# A nanobody at the pocket of a Bet v I/Major latex protein domain

An arginine stands out in this site, its long, charged side chain lying beside a pocket of phenylalanine, valine and leucine. It belongs to the target, a Bet v I/Major latex protein domain-containing protein from Pentapetalae plants, and the binder facing it is a nanobody. All structures and changes in binding described here are computational predictions rather than observations.

Target sequence: MAYETKTQAKVSVGIQTLWKALSHDMRFIVPKAFSTHVRDIQLLEGDGGLHSILLFHLSDGASERYQKERIVEFDESSCSIGLEVTEGGKLDAGFSAYTTFFKLTAAAEAETVVDIRVVYQTDTGESLISTQKTTDPTLSFLNCLEAYLRNEV

Starting nanobody: QVQLAESGGGLVQAGGSLRLSCAASGRTDNIASMGWFRQAPGKERDFVAGINWDSGRTYYADSVKGRFTITRDNYKNTLYLQMDSLKPEDTAVYYCKGLLLSPFAWDARRVWGQGTLVTVSS

A model of the two together, with the target as the first chain:
Amino acid sequence: MAYETKTQAKVSVGIQTLWKALSHDMRFIVPKAFSTHVRDIQLLEGDGGLHSILLFHLSDGASERYQKERIVEFDESSCSIGLEVTEGGKLDAGFSAYTTFFKLTAAAEAETVVDIRVVYQTDTGESLISTQKTTDPTLSFLNCLEAYLRNEV
Amino acid sequence: QVQLAESGGGLVQAGGSLRLSCAASGRTDNIASMGWFRQAPGKERDFVAGINWDSGRTYYADSVKGRFTITRDNYKNTLYLQMDSLKPEDTAVYYCKGLLLSPFAWDARRVWGQGTLVTVSS
Repeated sequence: MAYETKTQAKVSVGIQTLWKALSHDMRFIVPKAFSTHVRDIQLLEGDGGLHSILLFHLSDGASERYQKERIVEFDESSCSIGLEVTEGGKLDAGFSAYTTFFKLTAAAEAETVVDIRVVYQTDTGESLISTQKTTDPTLSFLNCLEAYLRNEV
Repeated sequence: QVQLAESGGGLVQAGGSLRLSCAASGRTDNIASMGWFRQAPGKERDFVAGINWDSGRTYYADSVKGRFTITRDNYKNTLYLQMDSLKPEDTAVYYCKGLLLSPFAWDARRVWGQGTLVTVSS
């Protein structure tokens, strides 16, 4: 049985800048903006768009891990991207499926609303996870990304 | 860095009861859920019972519903499994498992205890 959690964030970066960072430039920007947790991102298959497979090299200072993710949604016109975990990471911890979706909407010239949707299944088939626990890592990531992008401008 | 330590296993007659404990230590604020699994000889590790760590919502495998009760002590970060009406098929090594979600982690972590043996004789 699949479960869904949702949250929303406002990011003080214009939609075109934020979209480029979350989509086309993700594998270059994320390791810089979130360097204490994502060390590197490799493109294993595809051109970086829909159906591409990304290998995330992860570190928490104590251990080295990895997680593969497939881009399962990529829509330039709606600024929507979806990333499905396909190997390692969350699938090693007790999830049988885990997909994160971002949709960006311009709120002002330098402000974007990000709708975040996490769809997951667990090995036990029951929801084990609060909304906060599934969305907080994504919100933390967006805060770091915002700080990085505002410093680059 | 969460460590789990189980205790409470032993030998019991069919129809009897045991209570297992699992003490969690370390960065316990990262715990999203906890659960009990068991592994009988020659079998894979099977789900027994779980609990949402934040809400306390519980769920059980069909084979143990009505006989086993999972609970937690929020203050001590300790998980319990009360096992009543035990049957020989409940004989297994019982493992405590934690699913960890750090607010900054890109992935998730799983931690297992060392296991505690429960033997139910007829």

Residues are numbered sequentially along each chain, not by an antibody scheme. At the start, the nanobody's CDR3 loop places Trp106 in the pocket, while CDR1 and CDR2 meet the target's stretch from Thr124 to Lys133. Every mutation is in the nanobody, and each mutant is built on and compared with the best design so far.

## CDR3 along the helix

The first mutant is Leu101→Ile + Ala105→Pro. Leu101 rests against the target's Phe95, Ile129 and Lys133, while Ala105 only grazes Pro137. The modelled interaction gets stronger, and both mutations are carried forward.

Ile101 keeps the same neighbours and adds a backbone hydrogen bond to Lys133, and Pro105 reaches the target's Phe141. The binder's Ile31 and Asn52 each give up a hydrogen bond. Branched isoleucine and cyclic proline both restrict the backbone and may steady the loop, though their separate effects are unknown.

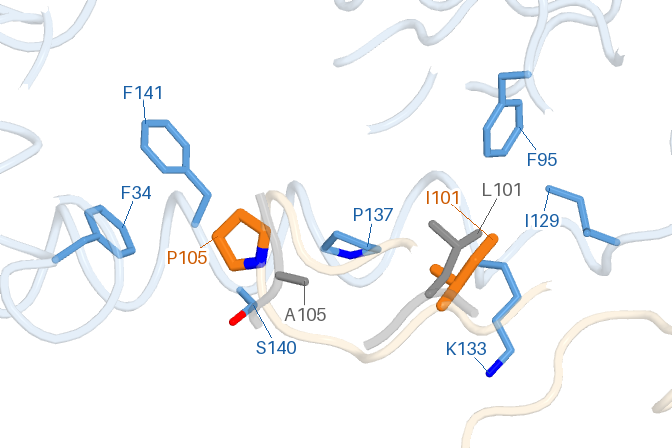
Leu101→Ile + Ala105→Pro near the target's Phe95, Ile129, Lys133 and Phe141, with old side chains gray, new ones orange and target residues blue. These views use one predicted model apiece and draw its polar contacts as dashes; only those that persist from model to model count as bonds in the text.

## CDR2 at the target's Leu128

In Ile51→Trp + Asn52→Glu, the isoleucine being replaced brushes the target's Leu128, and the asparagine lies against Leu128 and Ile129. The modelled interaction becomes far weaker, and no reliable bound structure emerges. A bulky indole may distort CDR2, or a carboxylate may be poorly accommodated beside two nonpolar side chains.

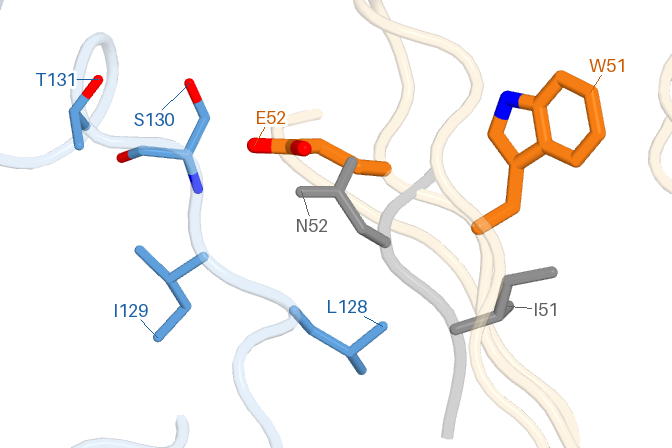
Ile51→Trp + Asn52→Glu beside the target's Leu128, Ile129 and Ser130.

## The pocket and its rim

Tyr59→Glu + Trp106→Leu + Arg110→His alters widely separated contacts. Tyr59 covers the target's Glu126 and Leu128. Trp106 sits among Val30, Phe34, Val38, Phe56, Leu58 and Phe141 and makes a backbone hydrogen bond to Arg65. Arg110 touches Ala93 and hydrogen-bonds to the backbone of Asp92.

The result is a much weaker modelled interaction, with no dependable placement of the nanobody. Leucine would fill less of the pocket, glutamate would put a like charge near Glu126, and histidine lacks arginine's reach. Any of these could be responsible.

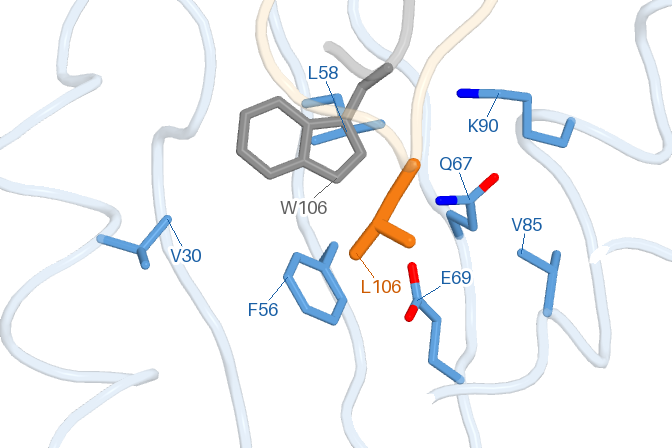
Trp106→Leu among the target's Val30, Phe56, Leu58 and Lys90.

Arg109→Tyr replaces a residue in a mixed electrostatic setting, salt-bridged to the target's Asp60 but close to the like charge of Arg65. The modelled interaction weakens sharply, leaving the binding geometry uncertain. Tyrosine cannot form that salt bridge, which may matter for this version of the loop, but there are no trustworthy new contacts to confirm a cause.

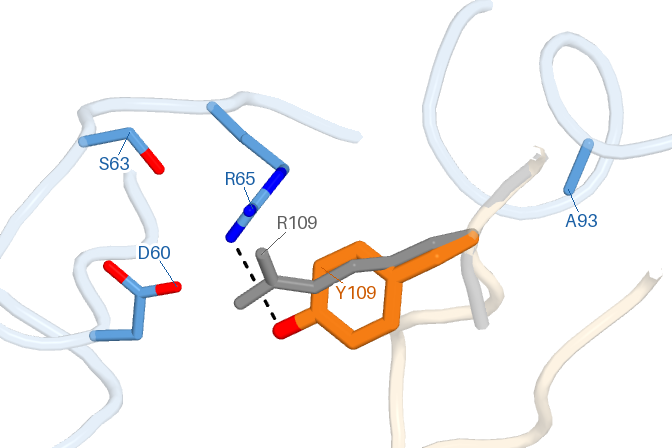
Arg109→Tyr near the target's Asp60, Ser63 and Arg65.

Pro103→Lys changes a residue that only skims the target's Asp136, Pro137 and Ser140. The modelled interaction is essentially unchanged, and the mutant is set aside. Lys103 is similarly peripheral. The binder's Phe104 gains contact with the target's Ser140, Phe141 and Cys144, while Ile101 loses its hydrogen bond and Trp106 leaves Val30. These gains and losses may cancel.

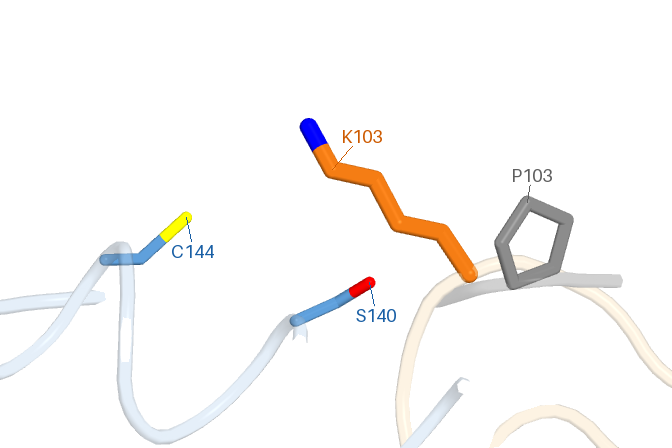
Pro103→Lys with the target's Ser140 and Cys144.

Ala108→Leu + Arg109→Ser enlarges an alanine that rests on the target's Lys90 and shortens the arginine paired with Asp60. Here the modelled interaction is far weaker, and the complex cannot be placed with confidence. Leucine may crowd the pocket's rim, and serine cannot pair charges with Asp60, but the two effects cannot be separated.

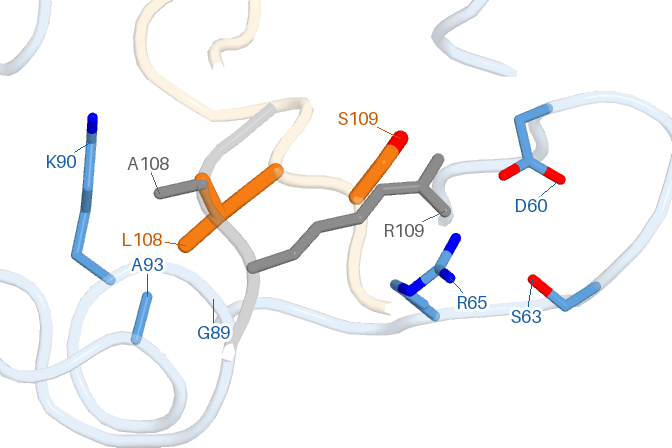
Ala108→Leu + Arg109→Ser near the target's Asp60, Arg65, Lys90 and Ala93.

Ser102→Gly + Pro103→Lys + Arg109→Tyr combines two earlier mutations with a new one. Ser102 and Pro103 lightly touch the target's helix around Pro137, and Arg109 has its salt bridge to Asp60. Together they make the modelled interaction stronger, and all three are kept.

Tyr109 now lies against the target's Arg65 and hydrogen-bonds to it, replacing a like-charge encounter with a compatible one. Lys103 makes a backbone hydrogen bond to Ser140, and Phe104 settles against Ser140, Phe141 and Cys144. Ile101 loses its hydrogen bond, and Trp106 its contact with Phe56. Since tyrosine alone is strongly unfavorable and lysine alone neutral, the mutations appear to depend on one another. Adding glycine and removing proline may free the backbone to seat the tyrosine. The Asp60 salt bridge is evidently dispensable in this setting.

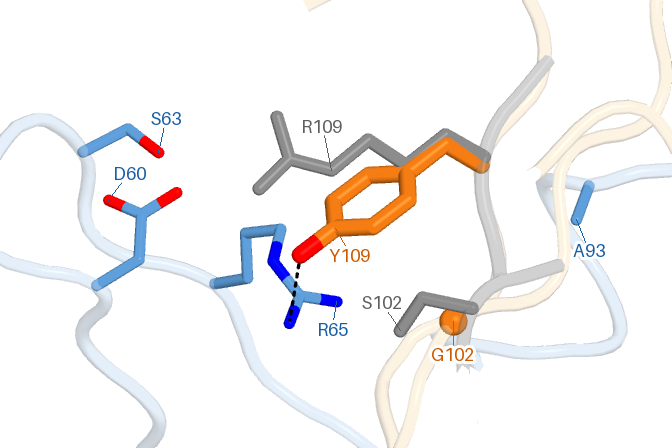
Arg109→Tyr and Ser102→Gly, with the target's Asp60, Ser63, Arg65 and Ala93.

## The outer edge of CDR2

Ser55→Asp alters a residue with no persistent target contact. The modelled interaction strengthens, and the mutation joins the best design so far. Asp55 also stays clear of the target, but the binder's nearby Arg57 gains a hydrogen bond to the backbone of the target's Ser127. The effect is probably indirect, with the carboxylate perhaps orienting Arg57 or stabilizing the CDR2 turn.

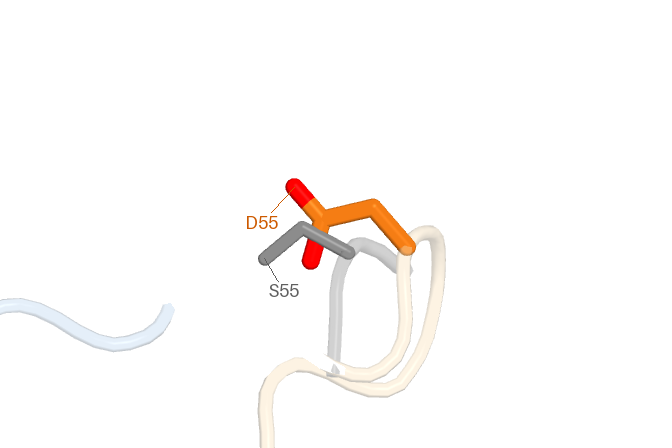
Ser55→Asp, with no target residue near enough to be drawn.

## The flanks of the pocket

In Thr58→Ile + Ala108→Ile, the binder's threonine just reaches the target's Leu128, and its alanine sits on Lys90. The modelled interaction gets weaker.

Ile58 makes no steady contact, whereas Ile108 spreads across the target's Lys90, Ala93 and Phe95. Meanwhile the binder's Leu99 loses Phe95, Asn52 loses Ile129, and Arg57 loses its bond to Ser127. Ile108 may take space from Leu99, or Ile58 may disturb CDR2. More contact at one position need not improve the whole interface.

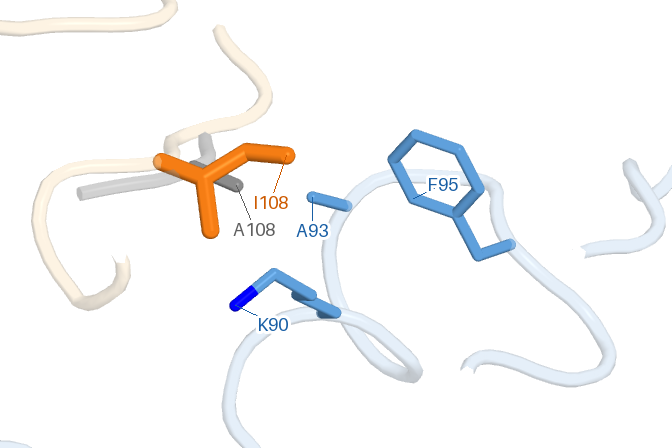
Ala108→Ile against the target's Lys90, Ala93 and Phe95.

Tyr109→Ser + Arg110→Lys removes the ring lying on the target's Arg65. It also replaces an arginine that touches Ala93, bonds to the Asp92 backbone and now forms a salt bridge with Asp123. There is no appreciable change in the modelled interaction, and neither mutation is retained.

Ser109 merely brushes Ala93. Lys110 preserves the backbone bond and lies against Asp92 and Ala93, without the salt bridge. The contacts do not explain why these losses cost so little, but they caution against crediting the earlier gain to tyrosine's contacts alone.

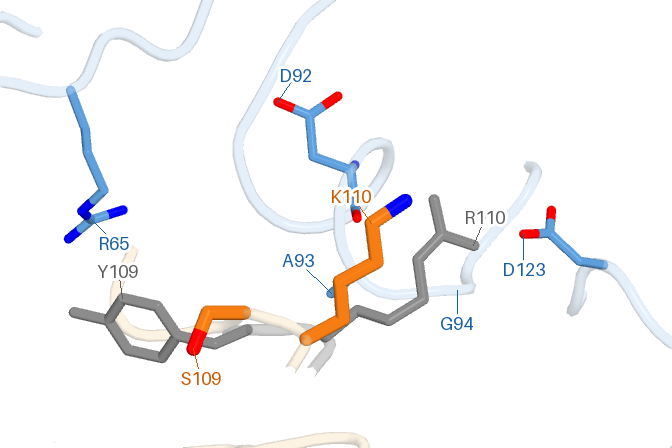
Tyr109→Ser + Arg110→Lys near the target's Arg65, Asp92, Ala93 and Asp123.

Ser33→His + Phe104→Lys changes a small CDR1 residue against the target's Leu128 and a ring nestled among Phe34, His37, Ser140, Phe141 and Cys144. A large weakening of the modelled interaction follows, with no credible bound arrangement. Putting a charge in the ring's largely nonpolar niche is a plausible cause, although histidine could also crowd Leu128.

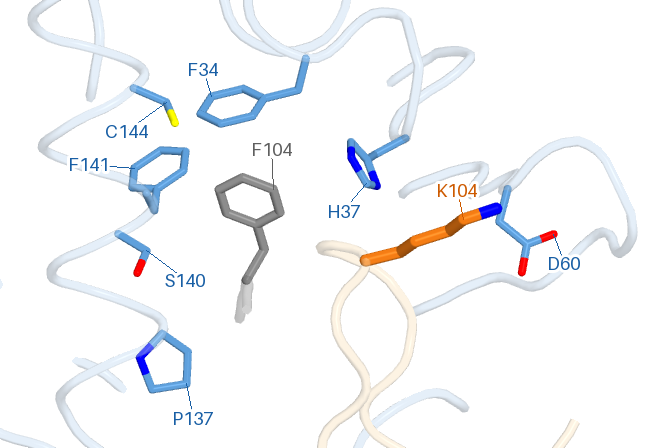
Phe104→Lys, laid onto the earlier design's pose, among the target's Phe34, His37, Phe141 and Cys144.

## Around the target's Glu126–Lys133 stretch

Tyr59→Val shrinks the side chain that covers the target's Glu126 and Leu128. The modelled interaction holds about steady, and the mutant is not adopted. Valine still touches both residues, although the binder's Asn52 loses contact with Ile129. A smaller nonpolar group seems to be enough here.

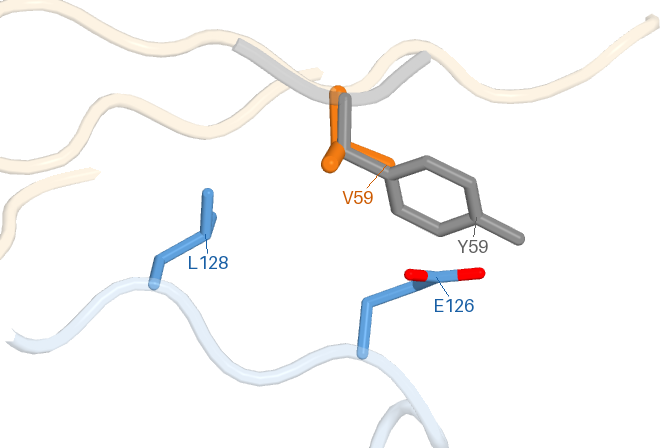
Tyr59→Val beside the target's Glu126 and Leu128.

Tyr59→Phe removes only the hydroxyl from the same ring over Glu126 and Leu128. This leaves the modelled interaction much as it was, and tyrosine stays. Phenylalanine keeps both contacts, suggesting, as valine does, that this position contributes through packing and has little need of the hydroxyl.

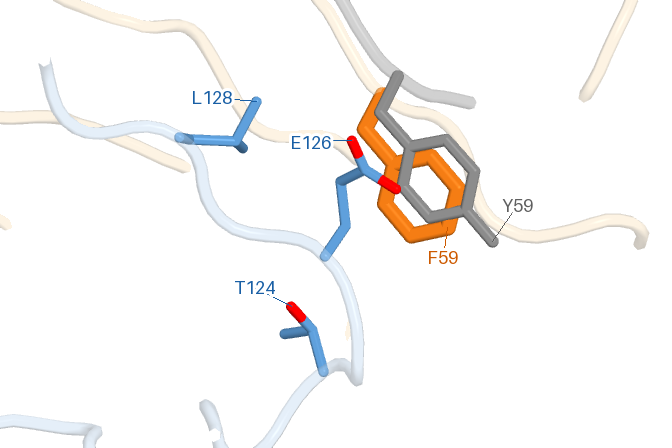
Tyr59→Phe with the target's Thr124, Glu126 and Leu128.

Gly50→Asp + Leu99→Ser introduces polar groups where the glycine grazes the target's Leu128 and the leucine lies on Ala93 and Phe95. With this pair, the modelled interaction is weaker.

Asp50 presses against Leu128, and Ser99 hydrogen-bonds to the Ala93 backbone but no longer reaches Phe95. The binder's Asn52 trades its Ile129 contact for a bond to the Leu128 backbone, Ser33 leaves Leu128, and Tyr109 loses its bond to Arg65. The new hydrogen bonds may not repay the lost nonpolar packing or the cost of a charge against leucine.

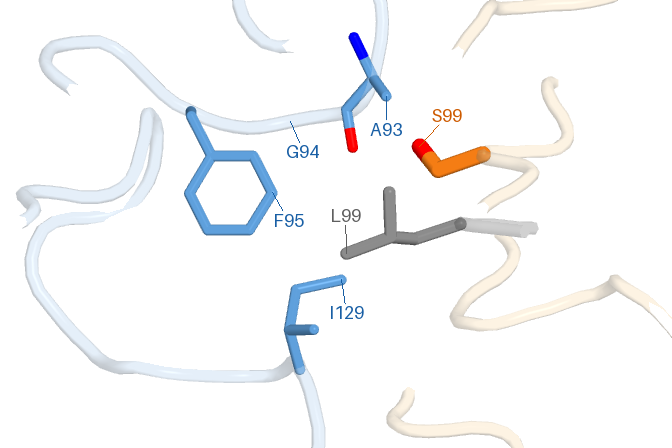
Leu99→Ser near the target's Ala93, Phe95 and Ile129.

Ser33→Asn lengthens the CDR1 residue resting on the target's Leu128. The modelled interaction is neither clearly stronger nor weaker, so serine remains. Asn33 and Asn52 both gain hydrogen bonds to the Leu128 backbone, and Leu99 reaches Ile129. However, Asn52 loses Ile129, and Ile101 pulls away from Phe95 and Ile129, apparently offsetting the gains.

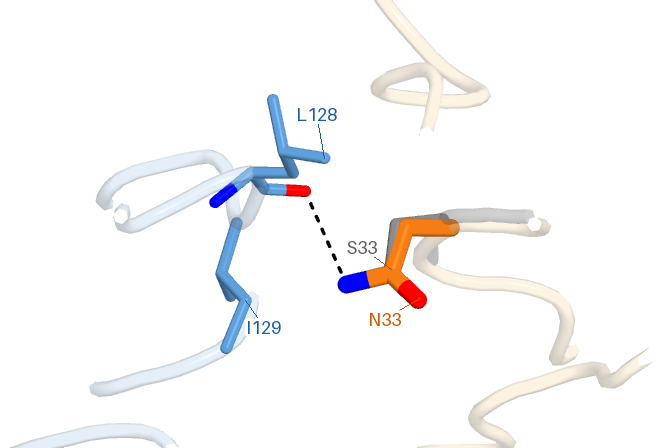
Ser33→Asn beside the target's Leu128 and Ile129.

Ile31→Leu swaps isomers at a position in only slight contact with the target's Lys133. Little changes in the modelled interaction, and the mutation is not kept. Leu31 is just as marginal, which probably explains the tolerance. Elsewhere Ile101 loses Phe95, Tyr109 its hydrogen bond and Arg110 its salt bridge, without evident cost.

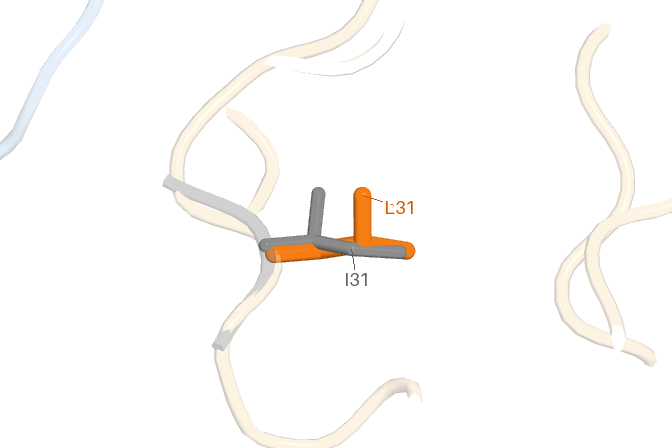
Ile31→Leu, with no target residue close enough to be shown.

## The whole interface

The best design overall carries Ser55→Asp + Leu101→Ile + Ser102→Gly + Pro103→Lys + Ala105→Pro + Arg109→Tyr. Its modelled interaction is far stronger than that of the starting nanobody, and its interface is predicted with confidence.

Final nanobody: QVQLAESGGGLVQAGGSLRLSCAASGRTDNIASMGWFRQAPGKERDFVAGINWDDGRTYYADSVKGRFTITRDNYKNTLYLQMDSLKPEDTAVYYCKGLLIGKFPWDAYRVWGQGTLVTVSS

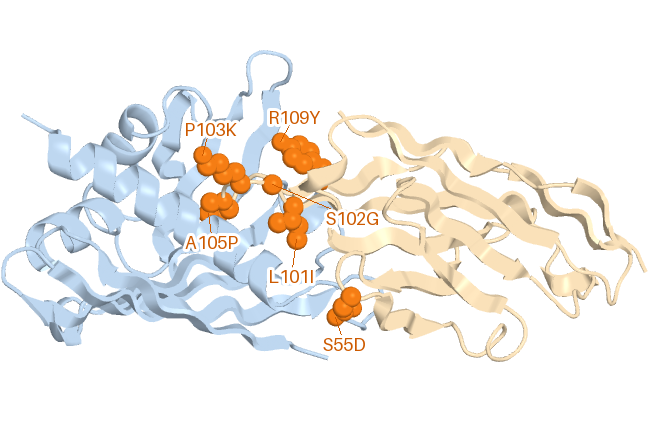
The final complex, with the target pale blue, the nanobody pale orange and side chains that differ from the start as orange spheres.

The predictions favor a nonpolar CDR3 tip, with Phe104, Pro105 and Trp106 gathered around the target's Phe141 and the two aromatics reaching Phe34 and His37. Behind them, the binder's Leu99 and Ile101 cover the target's Phe95. Mutants that replace Leu99, Phe104 or Trp106, or enlarge Ala108, all have weaker modelled interactions, though each carries other mutations too.

At the rim, the predictions favor treating the loop as a unit. Tyr109 suits the target's Arg65 in the company of Gly102 and Lys103, but is strongly disfavored when introduced alone. In the remodelled loop, serine at 109 and lysine at 110 are tolerated together, with the hydrogen bond to the target's Asp92 backbone preserved.

Around the target's Leu128, the favored binder has serine or asparagine at 33 and a packing side chain at 59, whether tyrosine, phenylalanine or valine. Its Asp54 and Arg57 supply polar contacts to the target's Ser130, Glu126 and Ser127, with Asp55 apparently helping indirectly. On the evidence of the combined mutants, the predictions argue against acidic residues directly on Leu128, added bulk at 51, and a charge in the niche occupied by Phe104.